# Antibody substitutions against an MBL fold metallo-hydrolase

This site on an MBL fold metallo-hydrolase mixes exposed aromatic and aliphatic side chains with acidic and polar ones. An antibody Fv must cover the greasy patches without stranding the charges beside them.

Target: MKFKILNIDVQHYKPRNRTIGVIWLANDENIFIDSGLNQMTLRNTFDDIRELTPKEKKAIQEIIKDNLQIIEF

Starting Fv: VH: EVQLLESGGGLVQPGGSLRLSCAASGFTFSDYNMAWVRQAPGKGLEWVSLLSRDESKTYYADSVKGRFTISRDNSKNTLFLQMNRLRVEDTAVYFCVRVLRGGSQTYDLWGRGTLVTVSS VL: DIQMTQSPSTLSASVGDRVTMTCRASQTFVFFLAWYQQKPGKAPKLLIYQTNKLQSGIPSRFSGSGSGTEFTLTISSLQPDDVATYYCQQSYSGVTFGLGTKVEIK

This is the structural model for those sequences.
């Protein structure tokens, strides 16, 4: 995997089974995540956006599992 | 001391040009994306332009695109804004800003600003 | 573009009061919001980034919260040094600032 992670701000909302967050990367990039929209997009400070590849999504899903904040309302 | 210091503001007629400079000190300038933000007298803040640390990417507000050019000289720790075809609505204090590392346009260091007045 | 609407325009309170000001966004987003303090004749200063993270050197009486379309800056105990105009800023899509909330001591 080619992402260098600086910080993870990802939350899982159990009642809606939805994960929303941002993974902050080196090189002024981030990954925006919204499982309700099936969205994992690589973004930068210049508003360049691309969808993660399936291989990248799989890798990020494993990282999210290990770093999830559980939010209950 | 970590600081940014703008210069090059002044009075200019509509259609004129100015070049702003921003001197950086106290940090590794070449490690940071840099931006310009302006504030018209008595008004709020407006983002103007963004330049990547390696100079490979630029981003402009629609209101200035095609008229303003952002650039930098990393060997001299200096950011520039070339402003052409100036309009009265470009009248503002122009701030040089350092972009917080980590991929968002958040500005953790601001210069003191330089006033540009466009008036006939 | 995402518009940011700040309220109230002016907030008058006593020293020691808890004060709260809000920004409402025209589109839903999370995390990409900052708060700045600006005193007359001075440049803005970063207070809060990424919605709720306190910038280094900023007193802990400042805090931020929110998500979706409503974001809040709170000063837990207003001090004289806090008299200023406060701006929110989104950076989710482009960059947009609110018009500011001016805080005064009554």
């Amino acid at each position: 995997m080619k992402f260098k992670i600086l910080n993870i701000d990802v939350q899982h909302y159990k009642p809606r089974n939805r994960t929303i967050g941002v993974i902050w990367l080196a090189n002024d990039e981030n990954i925006f995540i919204d499982s309700g929209l099936n969205q994992m997009t690589l973004r930068n400070t210049f508003d360049d956006i691309r969808e993660l590849t399936p291989k990248e999504k799989k890798a990020i899903q494993e990282i999210i599992k290990d770093n999830l904040q559980i939010i209950e309302f | 001391e970590v600081q940014l210091l703008e210069s090059g503001g002044g009075l200019v007629q509509p259609g004129g040009s100015l070049r702003l400079s921003c001197a950086a000190s106290g940090f590794t300038f070449s490690d940071y994306n840099m931006a310009w933000v302006r504030q018209a007298p008595g008004k709020g803040l407006e983002w103007v332009s963004l330049l990547s640390r390696d100079e490979s990417k630029t981003y402009y507000a629609d209101s200035v695109k095609g008229r303003f050019t952002i650039s930098r000289d990393n060997s001299k720790n200096t950011l520039f804004l070339q402003m052409n075809r100036l309009r009265v609505e470009d009248t503002a204090v122009y701030f040089c800003v350092r972009v917080l590392r980590g991929g968002s346009q958040t500005y953790d260091l601001w210069g003191r600003g330089t006033l540009v007045t466009v008036s006939s | 573009d995402i518009q940011m609407t700040q309220s109230p325009s002016t907030l008058s309170a006593s020293v020691g009061d808890r004060v709260t000001m809000t920004c409402r966004a025209s589109q839903t987003f999370v995390f990409f919001l900052a708060w700045y303090q600006q005193k007359p004749g001075k440049a803005p200063k970063l207070l809060i980034y990424q919605t709720n993270k306190l910038q280094s050197g900023i007193p802990s009486r400042f805090s931020g919260s929110g998500s979706g379309t409503e974001f809040t800056l709170t000063i837990s105990s207003l001090q004289p040094d806090d008299v200023a105009t406060y701006y929110c800023q989104q950076s989710y899509s482009g960059v947009t600032f609110g018009l500011g909330t001016k805080v005064e001591i009554k």

All structures and binding effects here come from prediction rather than measurement. Numbering is sequential along each chain. Binder residues carry VH or VL; unprefixed residues are the target's. Each variant is built on, and compared with, the running best.

## VH asparagine 33 to histidine, VL phenylalanine 32 to tyrosine

Problem: Is this variant predicted to be less sticky toward the target?

Solution: No, stickier, and it becomes the running best. VH His33 packs against Asp28, Thr45 and Phe46, which asparagine only grazes. VL Tyr32 retains contact with Val22, Trp24 and Asn30, adding the target's Phe32 and a hydrogen bond to Asn30. Either substitution could contribute.

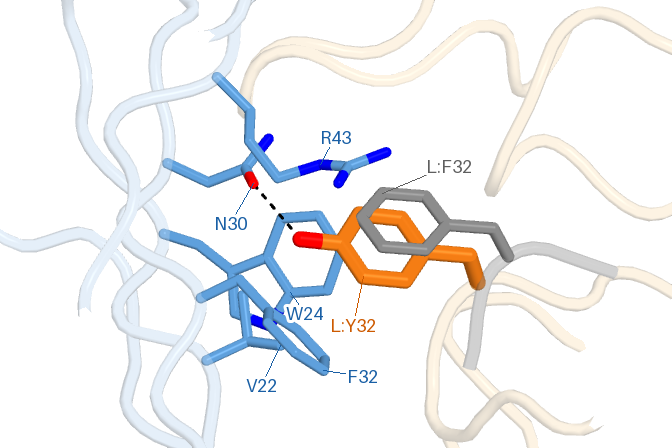
VL phenylalanine 32 (gray) to tyrosine (orange), with target Val22, Trp24 and Asn30 in blue. Here and below, any dashes link polar atoms that lie close in one sampled model; only those that persist from model to model count as bonds in the text.

## VL tyrosine 32 to phenylalanine

Problem: Categorise the predicted effect: affinity-enhancing, affinity-reducing or affinity-neutral.

Solution: Affinity-reducing, so tyrosine stays. The ring still meets Val22 and Trp24 and gains Arg43, but loses its Asn30 hydrogen bond, suggesting that the hydroxyl matters.

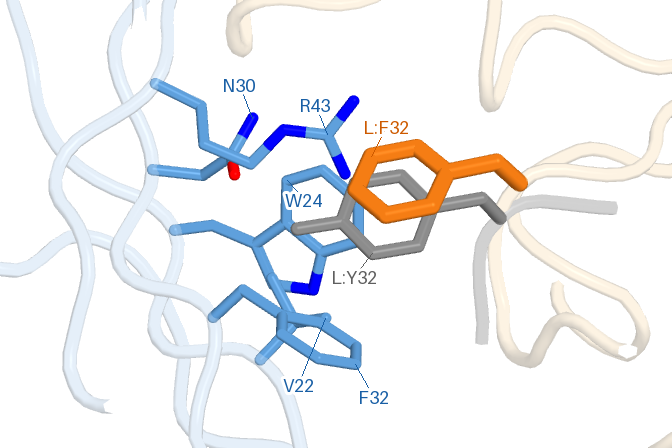
VL tyrosine 32 to phenylalanine, near Trp24, Asn30 and Arg43.

## VH glycine 103 to serine, VL tyrosine 92 to phenylalanine

Problem: Can this pair be regarded as beneficial for predicted target engagement?

Solution: Yes, and both carry forward. VL Phe92 still packs against the target's Phe32 and Arg43, though the backbone hydrogen bond to Arg43 disappears. VH Ser103 loses glycine's backbone bonds to Asn30 and Thr45, while VH Gln105 gains Thr45 packing. These contacts do not readily explain the improvement.

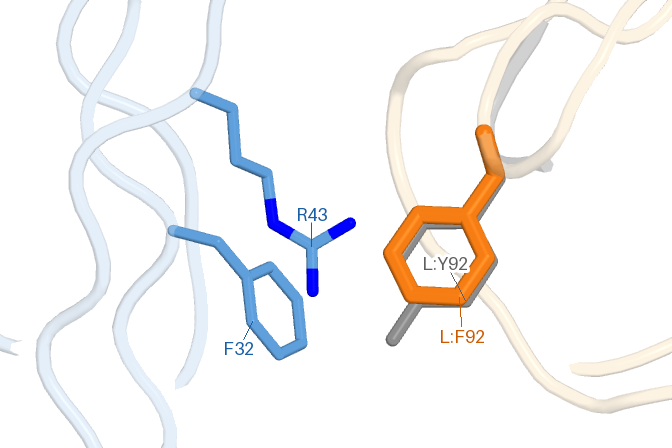
VL tyrosine 92 to phenylalanine, beside target Phe32 and Arg43.

## VH serine 104 to glycine, VH glutamine 105 to threonine

Problem: Does the modelled binder become less sticky?

Solution: Yes, less sticky. VH Thr105 preserves packing on Thr45, and VH Gly104, like serine, makes only glancing contacts. VH Arg101 stops packing against Asp28, a possible indirect cost.

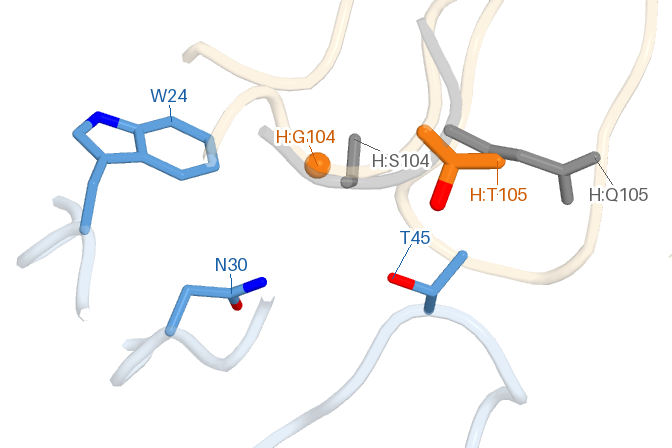
VH serine 104 to glycine and glutamine 105 to threonine, near Trp24, Asn30 and Thr45.

## VH arginine 101 to lysine

Problem: Is this predicted to enhance affinity, reduce it or leave it unchanged?

Solution: It reduces predicted affinity sharply. Arginine packs and forms a salt bridge with Asp28, and hydrogen-bonds to the Ala26 backbone. Lysine keeps the charge but only brushes Asp28, probably lacking the reach and multiple donors of the guanidinium group.

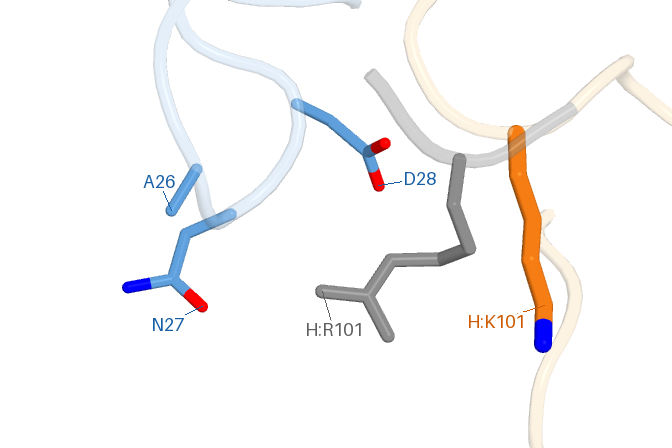
VH arginine 101 to lysine, near Ala26, Asn27 and Asp28.

## VH serine 104 to glycine

Problem: Is this substitution alone expected to benefit engagement?

Solution: No, it is predicted to be detrimental. Both residues merely skim Trp24 and Thr45, so contacts explain little. Glycine may make CDR-H3 too flexible.

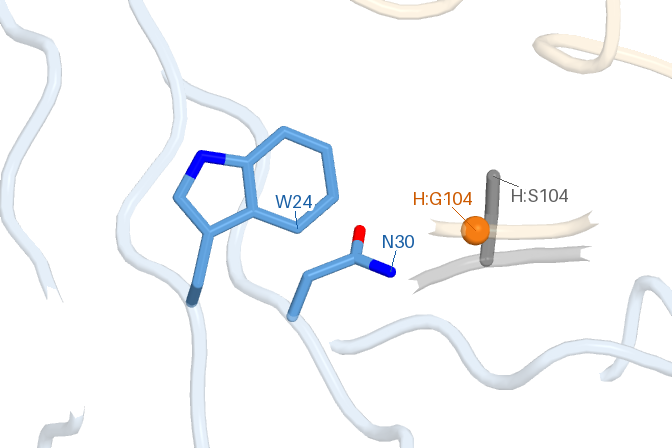
VH serine 104 to glycine, near Trp24 and Asn30.

## VH histidine 33 to arginine, VH serine 104 to glycine

Problem: Does predicted stickiness fall with this variant?

Solution: Yes, it falls. VH Arg33 gains a salt bridge with Asp28 but gives up histidine's packing on Thr45 and Phe46. VH Ser52 and VH Lys57 also lose Phe46. Because VH Gly104 is unfavorable alone, arginine's share is uncertain.

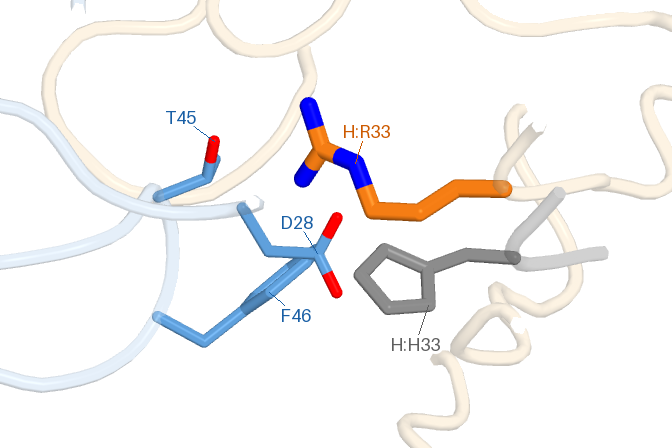
VH histidine 33 to arginine, near Asp28, Thr45 and Phe46.

## VH histidine 33 to arginine, VL phenylalanine 92 to methionine

Problem: Categorise this pair by its predicted effect on affinity.

Solution: Strongly affinity-reducing. The pair removes rings that rest on Thr45 and Phe46, and on the target's Phe32 and Arg43. Flexible replacements may fit less well, but the variant cannot be placed reliably, so its contacts are unknown.

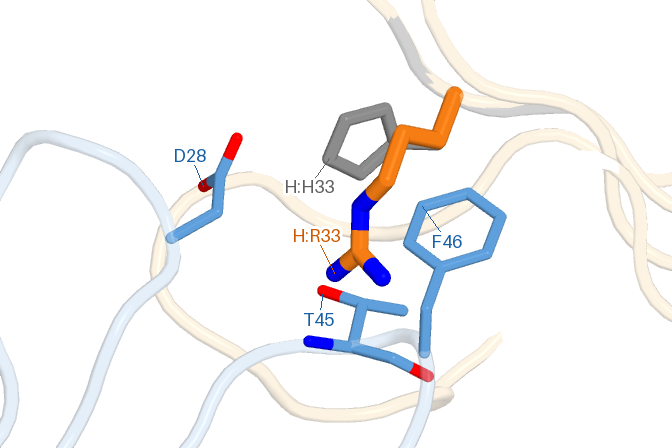
VH histidine 33 to arginine, overlaid on the earlier design's pose near Asp28, Thr45 and Phe46.

## VL tyrosine 32 to phenylalanine, on the updated binder

Problem: Can this reversion now be considered beneficial in the model?

Solution: No, it is detrimental. Packing on Val22, Trp24 and Asn30 survives while the Asn30 hydrogen bond vanishes, again pointing to the hydroxyl.

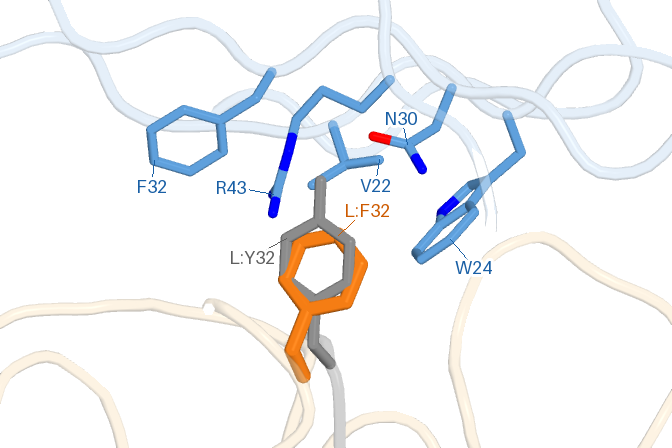
VL tyrosine 32 to phenylalanine, near Val22, Trp24 and Asn30.

## VH valine 99 to glutamine, VL glutamine 50 to threonine

Problem: Is this variant expected to be less sticky?

Solution: Yes, less sticky. VH Gln99 packs more fully on Thr45 than valine does, and VL Thr50 keeps the Trp24 contact. However, VH Arg101 loses Asp28 packing and VL Gly94 loses its backbone bond to Asp47, which may outweigh the gain.

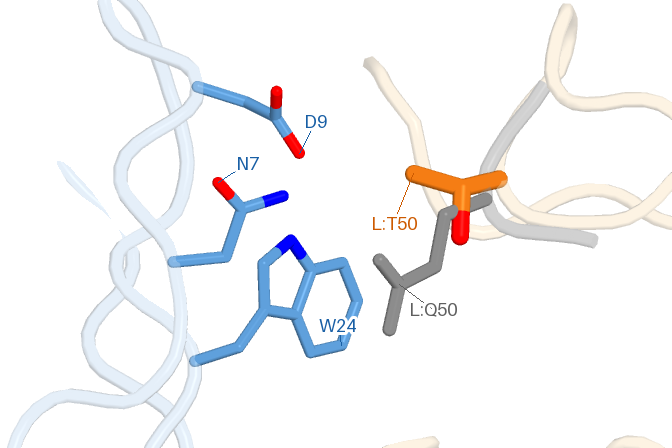
VL glutamine 50 to threonine, near Asn7, Asp9 and Trp24.

## VH valine 99 to tyrosine

Problem: Is the predicted effect affinity-enhancing, affinity-reducing or affinity-neutral?

Solution: Affinity-reducing. Tyrosine packs on Asp28 and Thr45, where valine only grazes Thr45. Yet VH His33 and VH Leu50 lose Thr45, and VH Arg101 loses Asp28 packing. The larger side chain seems to crowd its neighbors.

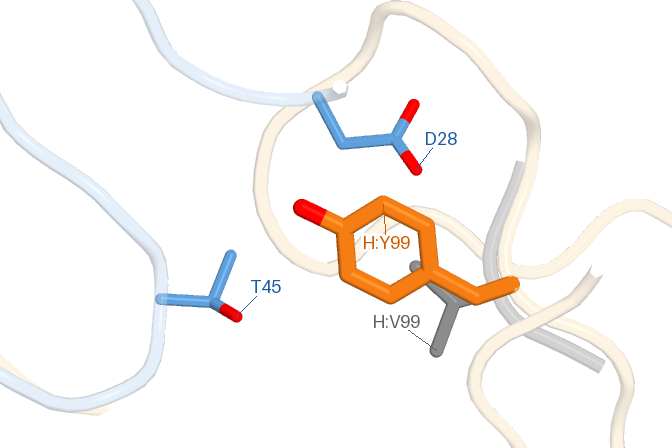
VH valine 99 to tyrosine, beside Asp28 and Thr45.

## VH serine 52 to arginine, VH lysine 57 to leucine

Problem: Does this pair benefit predicted engagement?

Solution: No, it is highly detrimental. Both original residues pack on Phe46, and the lysine forms a salt bridge with Asp48. Leucine cannot pair with that charge, and arginine may be too bulky, but no dependable binding geometry emerges to test either idea.

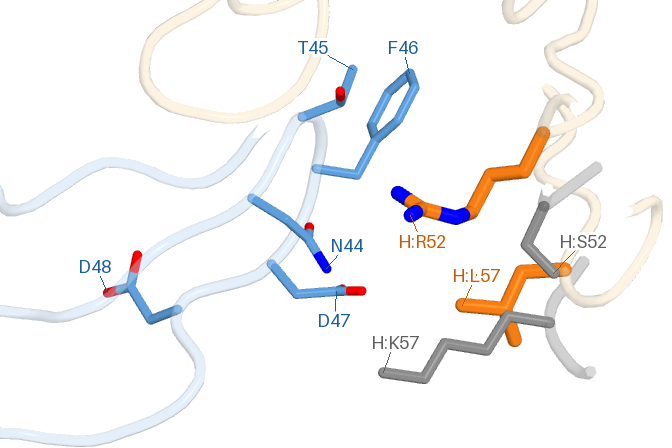
VH serine 52 to arginine and lysine 57 to leucine, near Phe46 and Asp48.

## VH arginine 101 to lysine, VH serine 104 to histidine

Problem: Does this variant lose stickiness in the prediction?

Solution: Yes, a great deal. VH His104 improves on serine's faint contacts by hydrogen-bonding to Asn30 and packing on Asn44. VH Lys101 again forfeits the Ala26 and Asp28 bonds, and its effect alone could account for the drop.

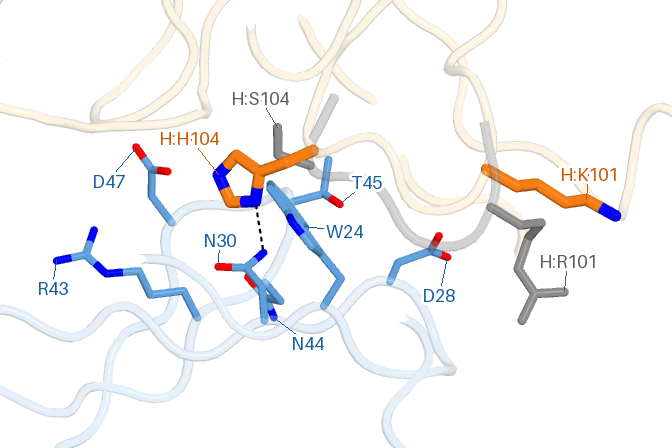
VH arginine 101 to lysine and serine 104 to histidine, near Asp28, Asn30 and Asn44.

## VH glycine 102 to valine

Problem: Categorise this substitution's expected effect on affinity.

Solution: Affinity-reducing. Glycine's backbone hydrogen bond to Asp28 disappears, as does the neighboring VH Arg101 salt bridge. A branched side chain probably disturbs the loop shape that supports both.

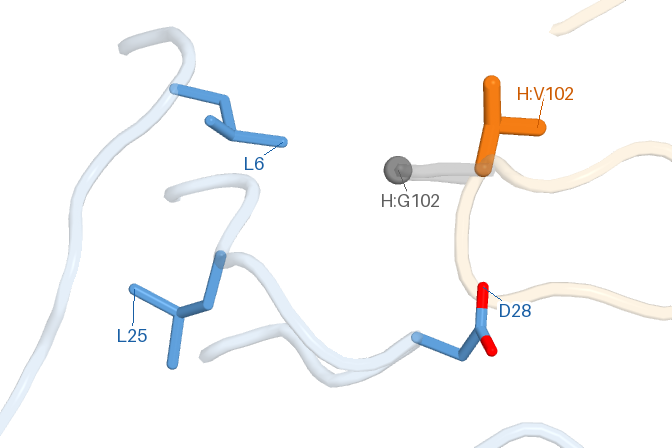
VH glycine 102 to valine, near Leu6, Leu25 and Asp28.

## VH leucine 100 to tyrosine, VH glycine 102 to leucine

Problem: Can these substitutions be regarded as beneficial for modelled engagement?

Solution: No, they are severely detrimental. Neither new residue holds a stable contact, and glycine's bond to Asp28 is gone. The binder shifts, taking VH His33 off Thr45 and Phe46. Bulk at VH 102 is again a plausible cause, though VH Tyr100 may contribute.

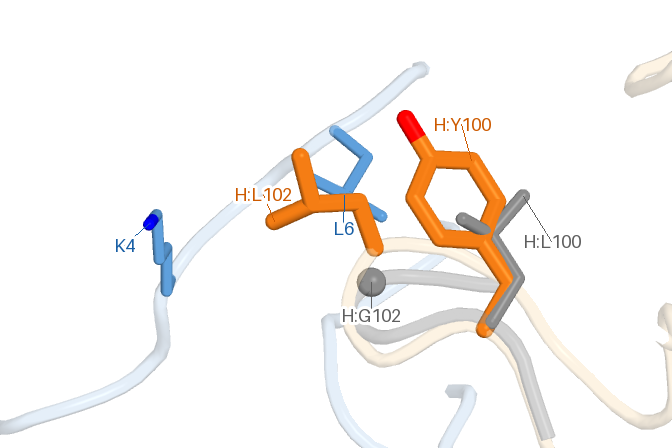
VH leucine 100 to tyrosine and glycine 102 to leucine, with the old binder overlaid on the new pose near Lys4 and Leu6.

## VL phenylalanine 31 to lysine

Problem: Is the binder predicted to become less sticky?

Solution: No, stickier, and this becomes the running best. Phenylalanine packs on Asp9, Gly21 and Val22. Lysine gives up Gly21 but adds a salt bridge with Asp9 and a hydrogen bond to Gln11. Its hydrocarbon stem and charged tip appear to suit this mixed surface better.

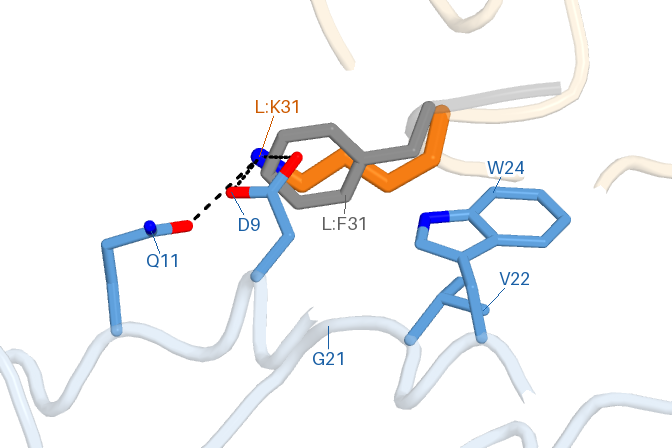
VL phenylalanine 31 to lysine, near Asp9, Gln11 and Val22.

## What this target wants

The overall best carries VH His33, VH Ser103, VL Lys31, VL Tyr32 and VL Phe92. It is predicted to bind far better than the start, with a confidently modelled interface.

Final Fv: VH: EVQLLESGGGLVQPGGSLRLSCAASGFTFSDYHMAWVRQAPGKGLEWVSLLSRDESKTYYADSVKGRFTISRDNSKNTLFLQMNRLRVEDTAVYFCVRVLRGSSQTYDLWGRGTLVTVSS VL: DIQMTQSPSTLSASVGDRVTMTCRASQTFVKYLAWYQQKPGKAPKLLIYQTNKLQSGIPSRFSGSGSGTEFTLTISSLQPDDVATYYCQQSFSGVTFGLGTKVEIK

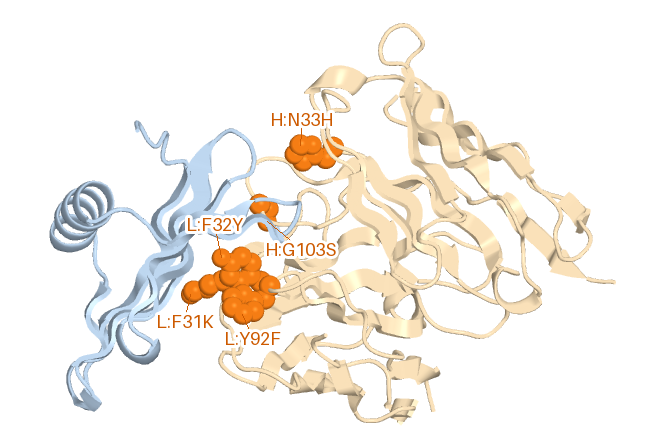
The final complex, with the target pale blue, the binder pale orange and substituted side chains as orange spheres.

The predictions favor positive charges facing the target's acids: VH Arg53 and VH Arg101 at Asp28, VH Lys57 at Asp48, and VL Lys31 and VL Lys53 at Asp9. They also favor rings over the exposed hydrophobic groups: VH His33 and VH Tyr59 on Phe46, VL Phe92 on the target's Phe32, and VL Tyr32 on Val22 and Trp24, where it also hydrogen-bonds to Asn30.

In CDR-H3, the models prefer compact valine at VH 99, arginine rather than lysine at VH 101, glycine at VH 102 and serine over glycine at VH 104. They argue against removing the VL Tyr32 hydroxyl, disturbing the packing around Phe46, or adding bulk that gains one contact at the expense of the Asp28 network.